Side-chain recognition between a nanobody and ferrous iron transport protein A

The starting design is a nanobody that sits against ferrous iron transport protein A mainly through its CDR2, which covers part of a helix and pairs with a neighboring strand. Each reported effect rests on a computed assessment of a predicted structure, and neither structures nor effects are measured. Residues are numbered sequentially along each chain, without an antibody numbering scheme.

Target sequence: MPLSMVEEGEPKTIVKVGGKEEVRKFLENLGFVDGTVVTVVSSLGGNMILKVKDSRVALGRDMASKIQVA

Starting binder: QVQLQESGGGLVQAGGSLRLSCAASGSVASSDEMGWYRQAPGKQRELVAVILRGIIAWADSVKGRFTISRDNAKNTVYLQMDSLRPEDTAVYYCNAKGMGPGGPDYWGQGTQVTVSS

Computed backbone of the complex, before any changes:
Amino acid sequence: MPLSMVEEGEPKTIVKVGGKEEVRKFLENLGFVDGTVVTVVSSLGGNMILKVKDSRVALGRDMASKIQVA
Amino acid sequence: QVQLQESGGGLVQAGGSLRLSCAASGSVASSDEMGWYRQAPGKQRELVAVILRGIIAWADSVKGRFTISRDNAKNTVYLQMDSLRPEDTAVYYCNAKGMGPGGPDYWGQGTQVTVSS
């Protein structure tokens, strides 16, 4: 399931991060790896705010659609 | 020659504001990833905020109080710090990713931020 389709407050588990290598590695260093729980904190306009571990990440829905969760 | 030039640190009362600046020059000036980390005495260096193009990440502890921004024309990253608390007291370090795959991180010398109660 693409992360861009997840509703606010629903915890999901990261399966895979797609996209360009530099962005993928950036997200992986923040904890976007297989098995890590991600929660959608806010979904407004073309952007999403996510909580992963002790960090929050703001990214566009186009990038969120490349993150697979279960 | 790689340079990260930090400025804007200092002493401020709780509830106050500071704006940190970090200008990148040389080979680091073309880095797409820049950010701020901090280290308080006796603690490990921790993420404050980082920006890669349009993607921003920040620590929960600074949510709603700190804002990272970047002036691409000047290769300068800023950290606007509002509603400062004594627990924000730390040395703040600018960080930039080196060019090329697996390149080393580059760090500034650090700027002291001290928040008095």

Binder residues E33, V50, L52 and I55 gather around F26 on the target helix, while binder I56 and W58 form backbone hydrogen bonds with the target strand. Salt bridges join binder R53 to target E22, and binder D60 to target K51 and R56. All mutations are in the binder, and each variant is built on and compared with the reference, the best design up to that point.

L52M+A57E changes a leucine resting on target V23 and F26 and an alanine against target L30. Think of the pair as a large downgrade to predicted binding. No reliable pose emerges. A charge beside L30 may be costly, as may a more flexible chain at 52.

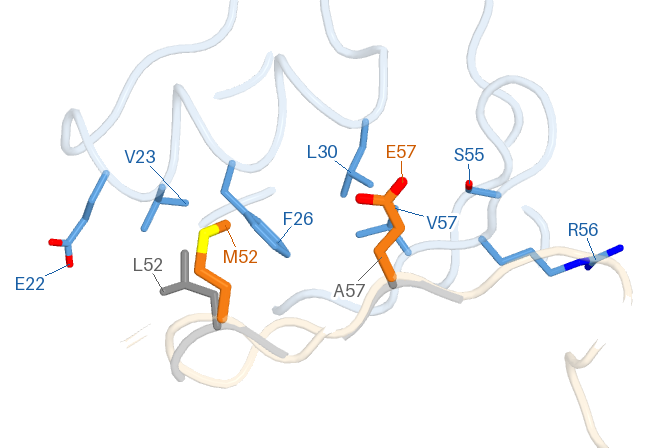
L52M+A57E laid onto the earlier pose near target V23, F26 and L30, with old side chains gray, new ones orange and target residues blue. Only one of the repeated predictions is pictured each time, with dashes for its possible hydrogen bonds; the description keeps to bonds found in a majority of the models.

E33S+I55L+I56Y+G102K alters two contacts with target F26, a backbone partner of target A58 and a glycine with no lasting contact. Note that it is expected to weaken the complex greatly. The binder's placement becomes uncertain, and no single mutation can be blamed.

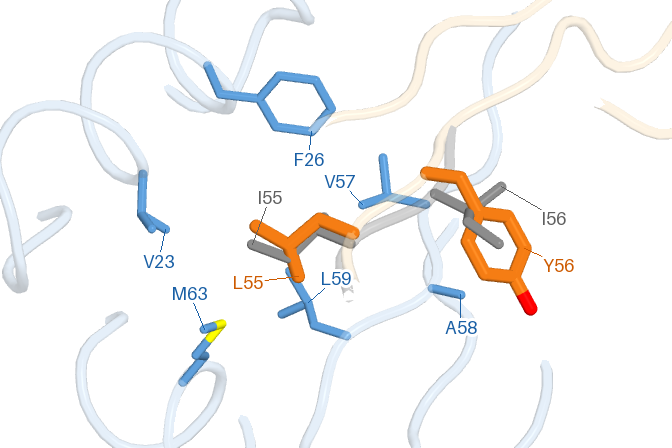
I55L and I56Y with target V23, F26, A58 and L59.

I55T+W58R replaces the isoleucine on target F26 and L59 and the tryptophan lying across target I49, R56, V57 and A58. With both included, the binder is predicted to fall far below the reference. It finds no convincing pose, plausibly because two hydrophobic contacts turn polar and the new arginine would face target R56.

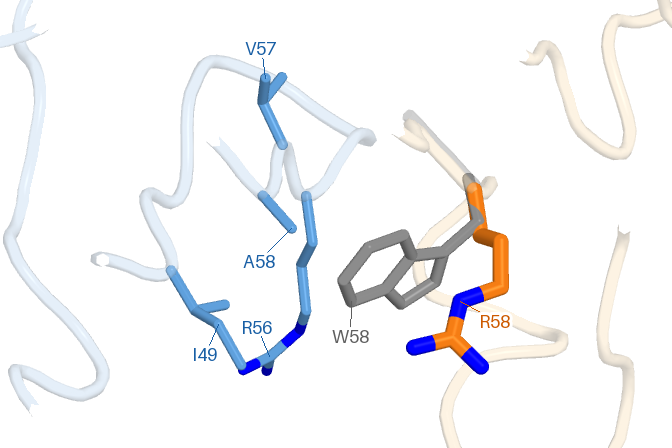
W58R laid onto the earlier pose beside target I49, R56, V57 and A58.

L52A alone shortens the leucine touching target V23 and F26. Think of it as a major loss in modelled binding. The complex no longer has a well-defined arrangement, which suggests that a methyl group cannot fill the leucine's place against the helix.

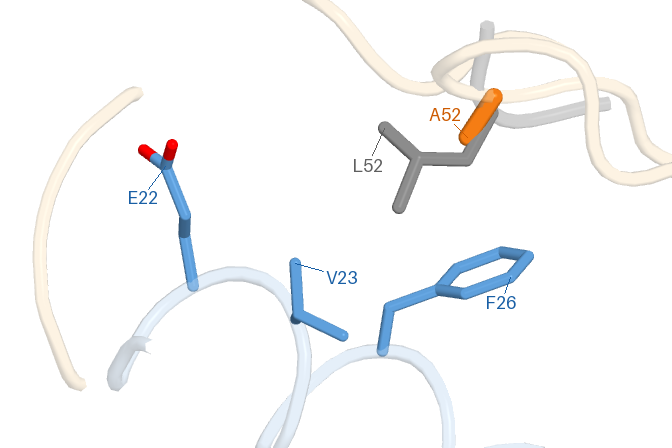
L52A with target E22, V23 and F26.

M99Y+D105N changes two CDR3 residues, neither in steady contact with the target. Note that it is expected to strengthen the complex greatly, so it becomes the reference. Y99 lies against target E22, K25 and F26 and hydrogen-bonds to the K25 backbone, while N105 stays clear. The added contact is a plausible cause, but removing a negative charge may also help.

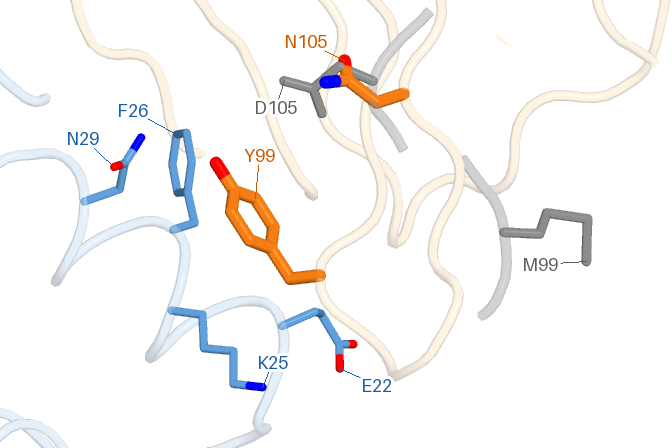
M99Y+D105N with target E22, K25, F26 and N29, the old binder laid onto the new pose.

E33A trims a glutamate that leans on target F26. With it included, the binder is predicted to outbind the reference, and the mutation is kept. A33 still touches F26. Binder Y99 loses its bond to the K25 backbone but reaches target N29, and binder P101 meets target E21. A small nonpolar group probably suits the phenyl ring better than a carboxylate, which is costly to strip of water.

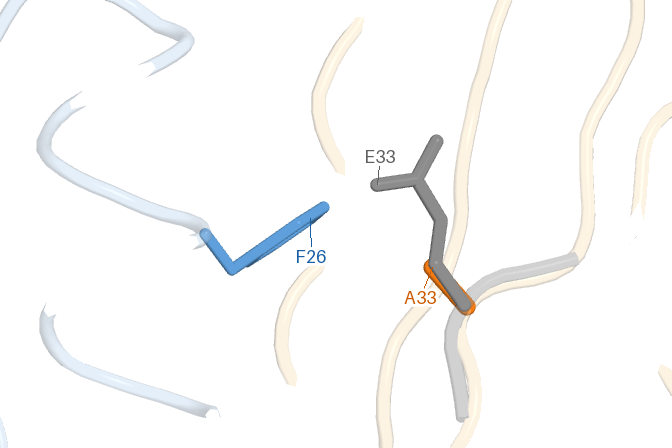
E33A beside target F26.

S31I+I56L+Y99F+G100D changes two residues grazing target E22, the backbone partner of target A58, and the tyrosine, now hydrogen-bonded to target N29. Think of the set as a steep downgrade to predicted binding. L56 keeps the backbone bond, but F99 loses N29, and binder L52 and P101 lose target V23 and E21. An aspartate near the helix's glutamates may contribute, though no cause is isolated.

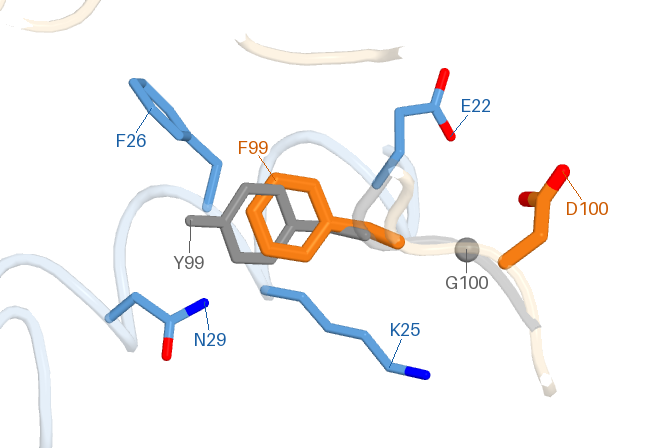
Y99F and G100D with target E22, K25, F26 and N29.

A57I+Y99N enlarges the alanine against target L30 and replaces the tyrosine along the helix. Note that a much weaker complex is expected. No dependable pose remains. Isoleucine may crowd the space beside L30, although the asparagine could share responsibility.

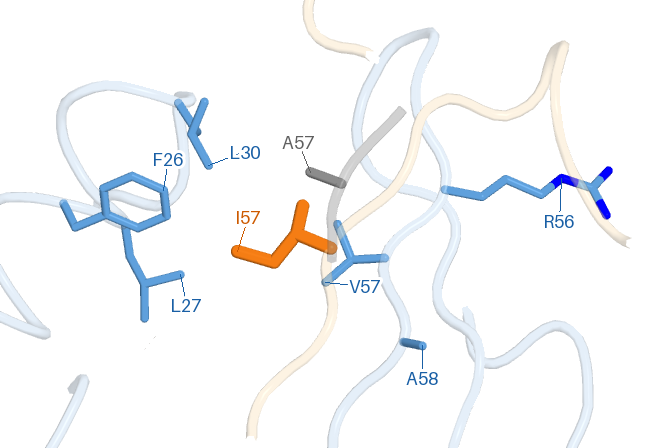
A57I with target F26, L27, L30 and V57.

V28L+D32T+R53Y+G98D changes three residues currently without steady contacts and an arginine that pairs with target E22 but lies near the positive target K20. Carrying all four, the binder is predicted to outbind the reference and takes its place. Y53 hydrogen-bonds to E22 and rests on E22 and V23. Binder S31 settles against E22, while binder L52 and P101 lose V23 and E21. Tyrosine may keep a polar link without the repulsion from K20, but the credit belongs to the group.

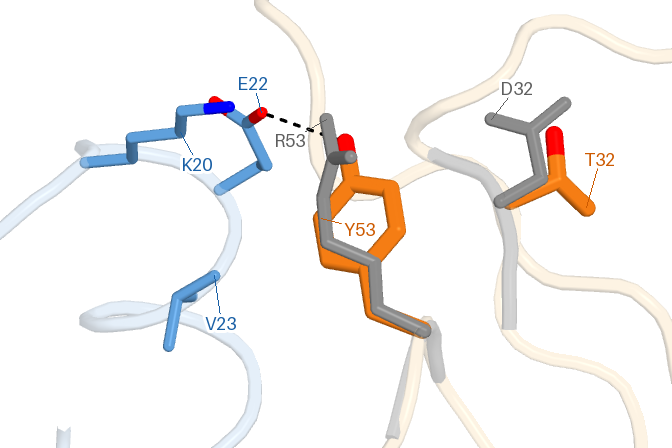
R53Y and D32T with target K20, E22 and V23.

I55F puts an aromatic ring in place of the isoleucine on target F26 and L59. Think of it as a large setback for computed binding. F55 touches target V23, L59 and M63 but leaves F26, suggesting that the ring does not fit where isoleucine does.

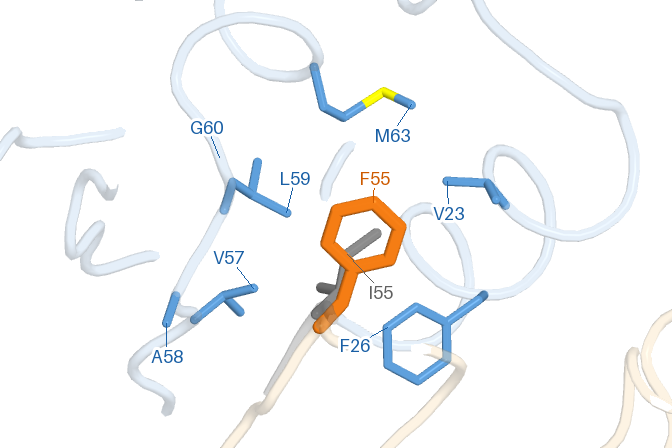
I55F with target V23, F26, L59 and M63.

A33S+I55P+I56W+Y99W changes three residues touching target F26 and the backbone partner of target A58. Note that it is expected to weaken the complex sharply. Most contacts survive and some are added, including P55 on target M63, though W99 lacks the hydrogen bond to N29. The contacts alone do not explain so large a loss.

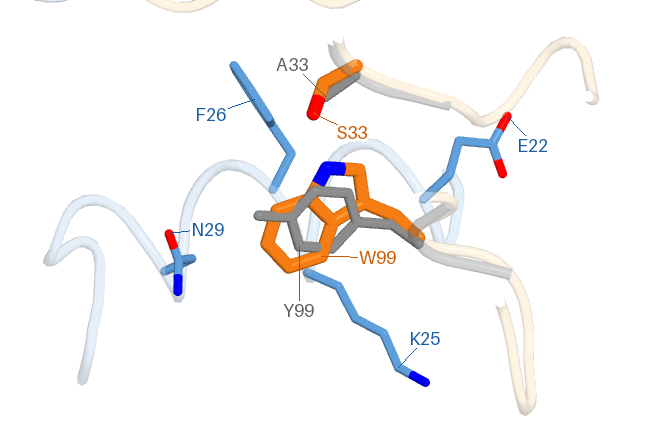
Y99W and A33S with target E22, K25, F26 and N29.

I55D+Y99M replaces the isoleucine on target F26 and L59 and the tyrosine spanning target E22 to N29. With this pair, predicted binding falls far short of the reference. The pose shifts, D55 touches only target M63, and binder Y53 loses E22 and V23. M99 still lies along the helix, so a charge in the hydrophobic patch is the likelier cause.

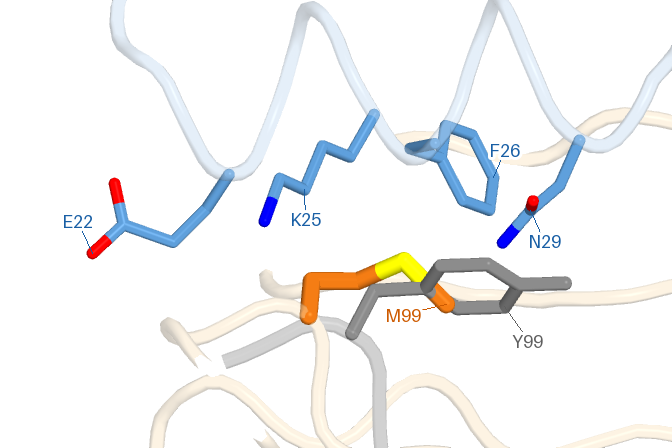
Y99M with target E22, K25, F26 and N29.

Y99M+G100L makes the same tyrosine substitution and enlarges the glycine that brushes target E22. Think of it as neutral for predicted binding, leaving the reference in place. M99 retains target E22, K25 and F26, while L100 meets E21 and E22. Either the bond to N29 matters little or the new packing offsets its loss, and I55D looks more suspect in the preceding variant.

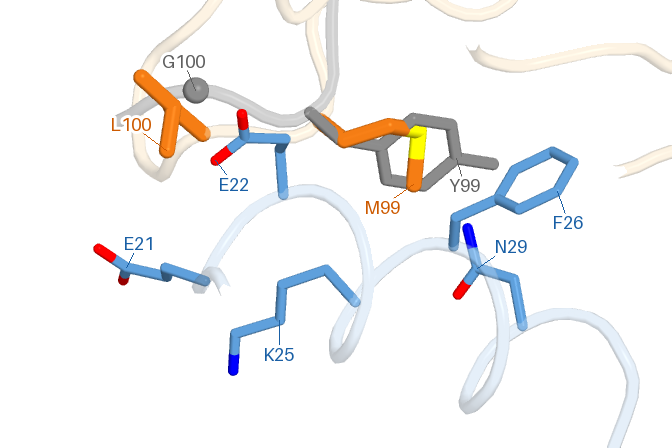
Y99M+G100L with target E21, E22, K25, F26 and N29.

S31I+A33M+I55P+I56L alters binder contacts with target E22, F26, L59 and A58. Note that the complex is expected to be far weaker. The binder has no trustworthy placement. Methionine may crowd F26 and proline may distort CDR2, but their effects cannot be separated.

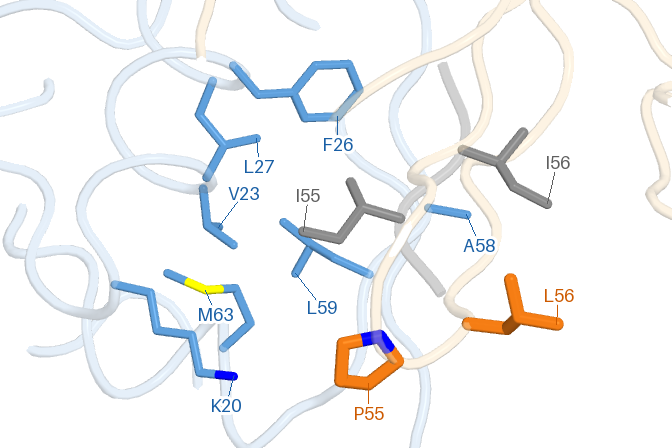
I55P and I56L laid onto the earlier pose near target F26, A58 and L59.

L52D+Y99W replaces the leucine on target F26 and the tyrosine along the helix. With both present, the binder is predicted to underperform the reference badly. No settled pose appears. As with L52A, losing the leucine may suffice, and here a carboxylate takes its place.

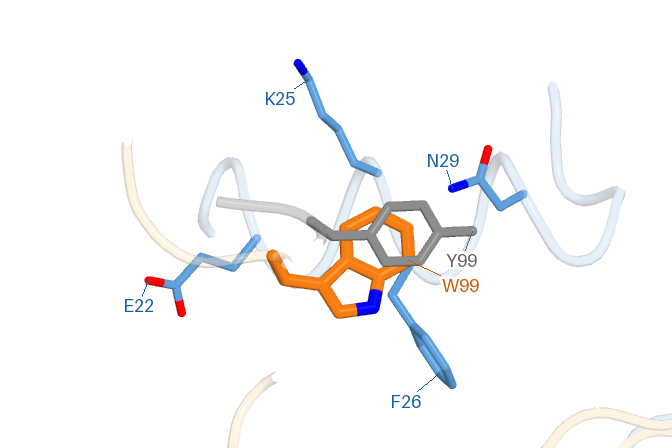
Y99W with target E22, K25, F26 and N29.

I55L exchanges the isoleucine on target F26 and L59 for its isomer. Think of it as a large downgrade to modelled binding. L55 keeps both contacts and adds target V23, so lost contacts are not the explanation. Isoleucine's branch next to the backbone may give a closer fit or help shape the loop.

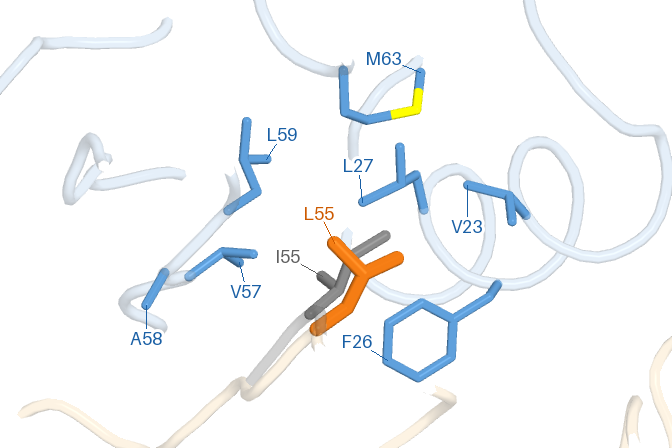
I55L with target V23, F26 and L59.

I55K puts a long, positive side chain at the same contact with target F26 and L59. Note that it is expected to weaken the complex severely. K55 reaches target V23, L59 and M63 but misses F26. Lysine offers neither the shape nor the nonpolar character this site appears to prefer.

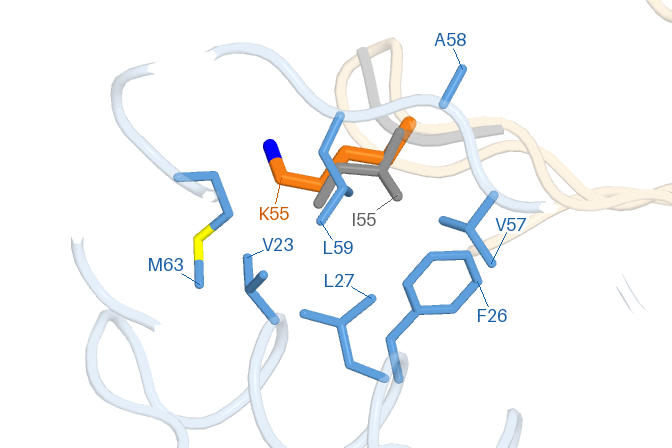
I55K with target V23, F26, L59 and M63.

I51V+G54Q+Y99A+G100R shortens the tyrosine on the helix and changes residues that only skim target F26, A58 and E22, respectively. With these included, the binder is predicted to track the reference closely, and they are not kept. A99 touches only E22, while binder P101 gains target E21 and K25. The tyrosine is evidently dispensable in this combination, perhaps because its neighbors compensate.

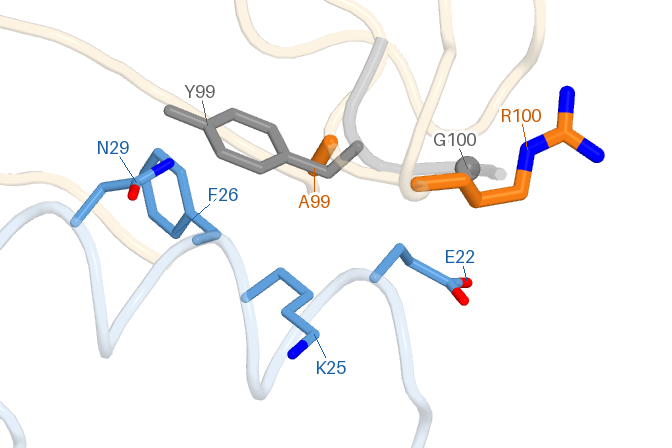
Y99A and G100R with target E22, K25, F26 and N29.

S31G+G100S changes a serine resting on target E22 and a glycine at its fringe. Think of the pair as neutral for computed binding, with the reference retained. Both new residues only brush E22. Binder Y53 stops packing on it, while binder L52 and P101 regain target V23 and E21, so small changes at this edge seem to balance out.

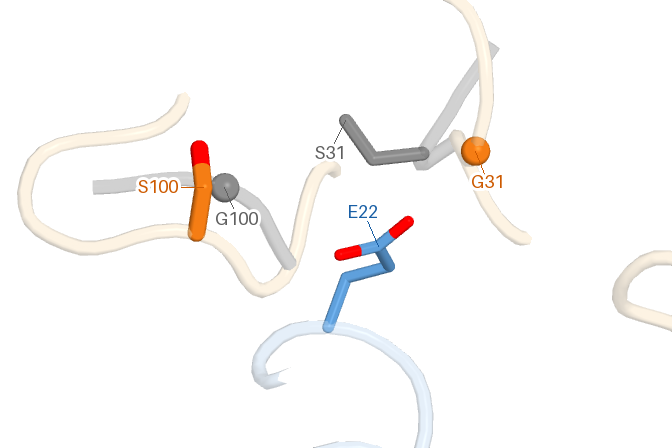
S31G+G100S beside target E22.

The best design overall carries V28L+D32T+E33A+R53Y+G98D+M99Y+D105N. It has a confidently modelled interface and is predicted to bind far better than the starting design.

Final binder: QVQLQESGGGLVQAGGSLRLSCAASGSLASSTAMGWYRQAPGKQRELVAVILYGIIAWADSVKGRFTISRDNAKNTVYLQMDSLRPEDTAVYYCNAKDYGPGGPNYWGQGTQVTVSS

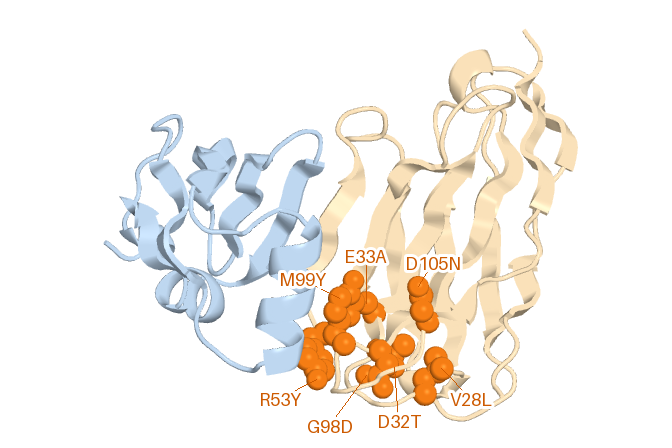
The final complex, with the target pale blue, the binder pale orange and side chains that differ from the start as orange spheres.

The predictions favor a closely fitted nonpolar surface around target F26, formed by binder A33, V50, L52 and I55. Alanine is preferred to glutamate at 33, leucine to alanine at 52, and isoleucine at 55 even to leucine. Along the target strand, the favored designs retain the backbone bonds of binder I56 and W58, the tryptophan's broad packing, a small A57 against target L30, and the salt bridges from binder D60 to target K51 and R56, although none is tested alone.

At the helix, the predictions favor combinations containing binder Y53, which offers target E22 both a ring and a hydrogen bond, and binder Y99, although 99 and 100 accept other side chains in some combinations. They argue against charges in the hydrophobic patch, a shortened side chain at binder position 52, and any of the tested replacements for binder I55, even those that add contacts.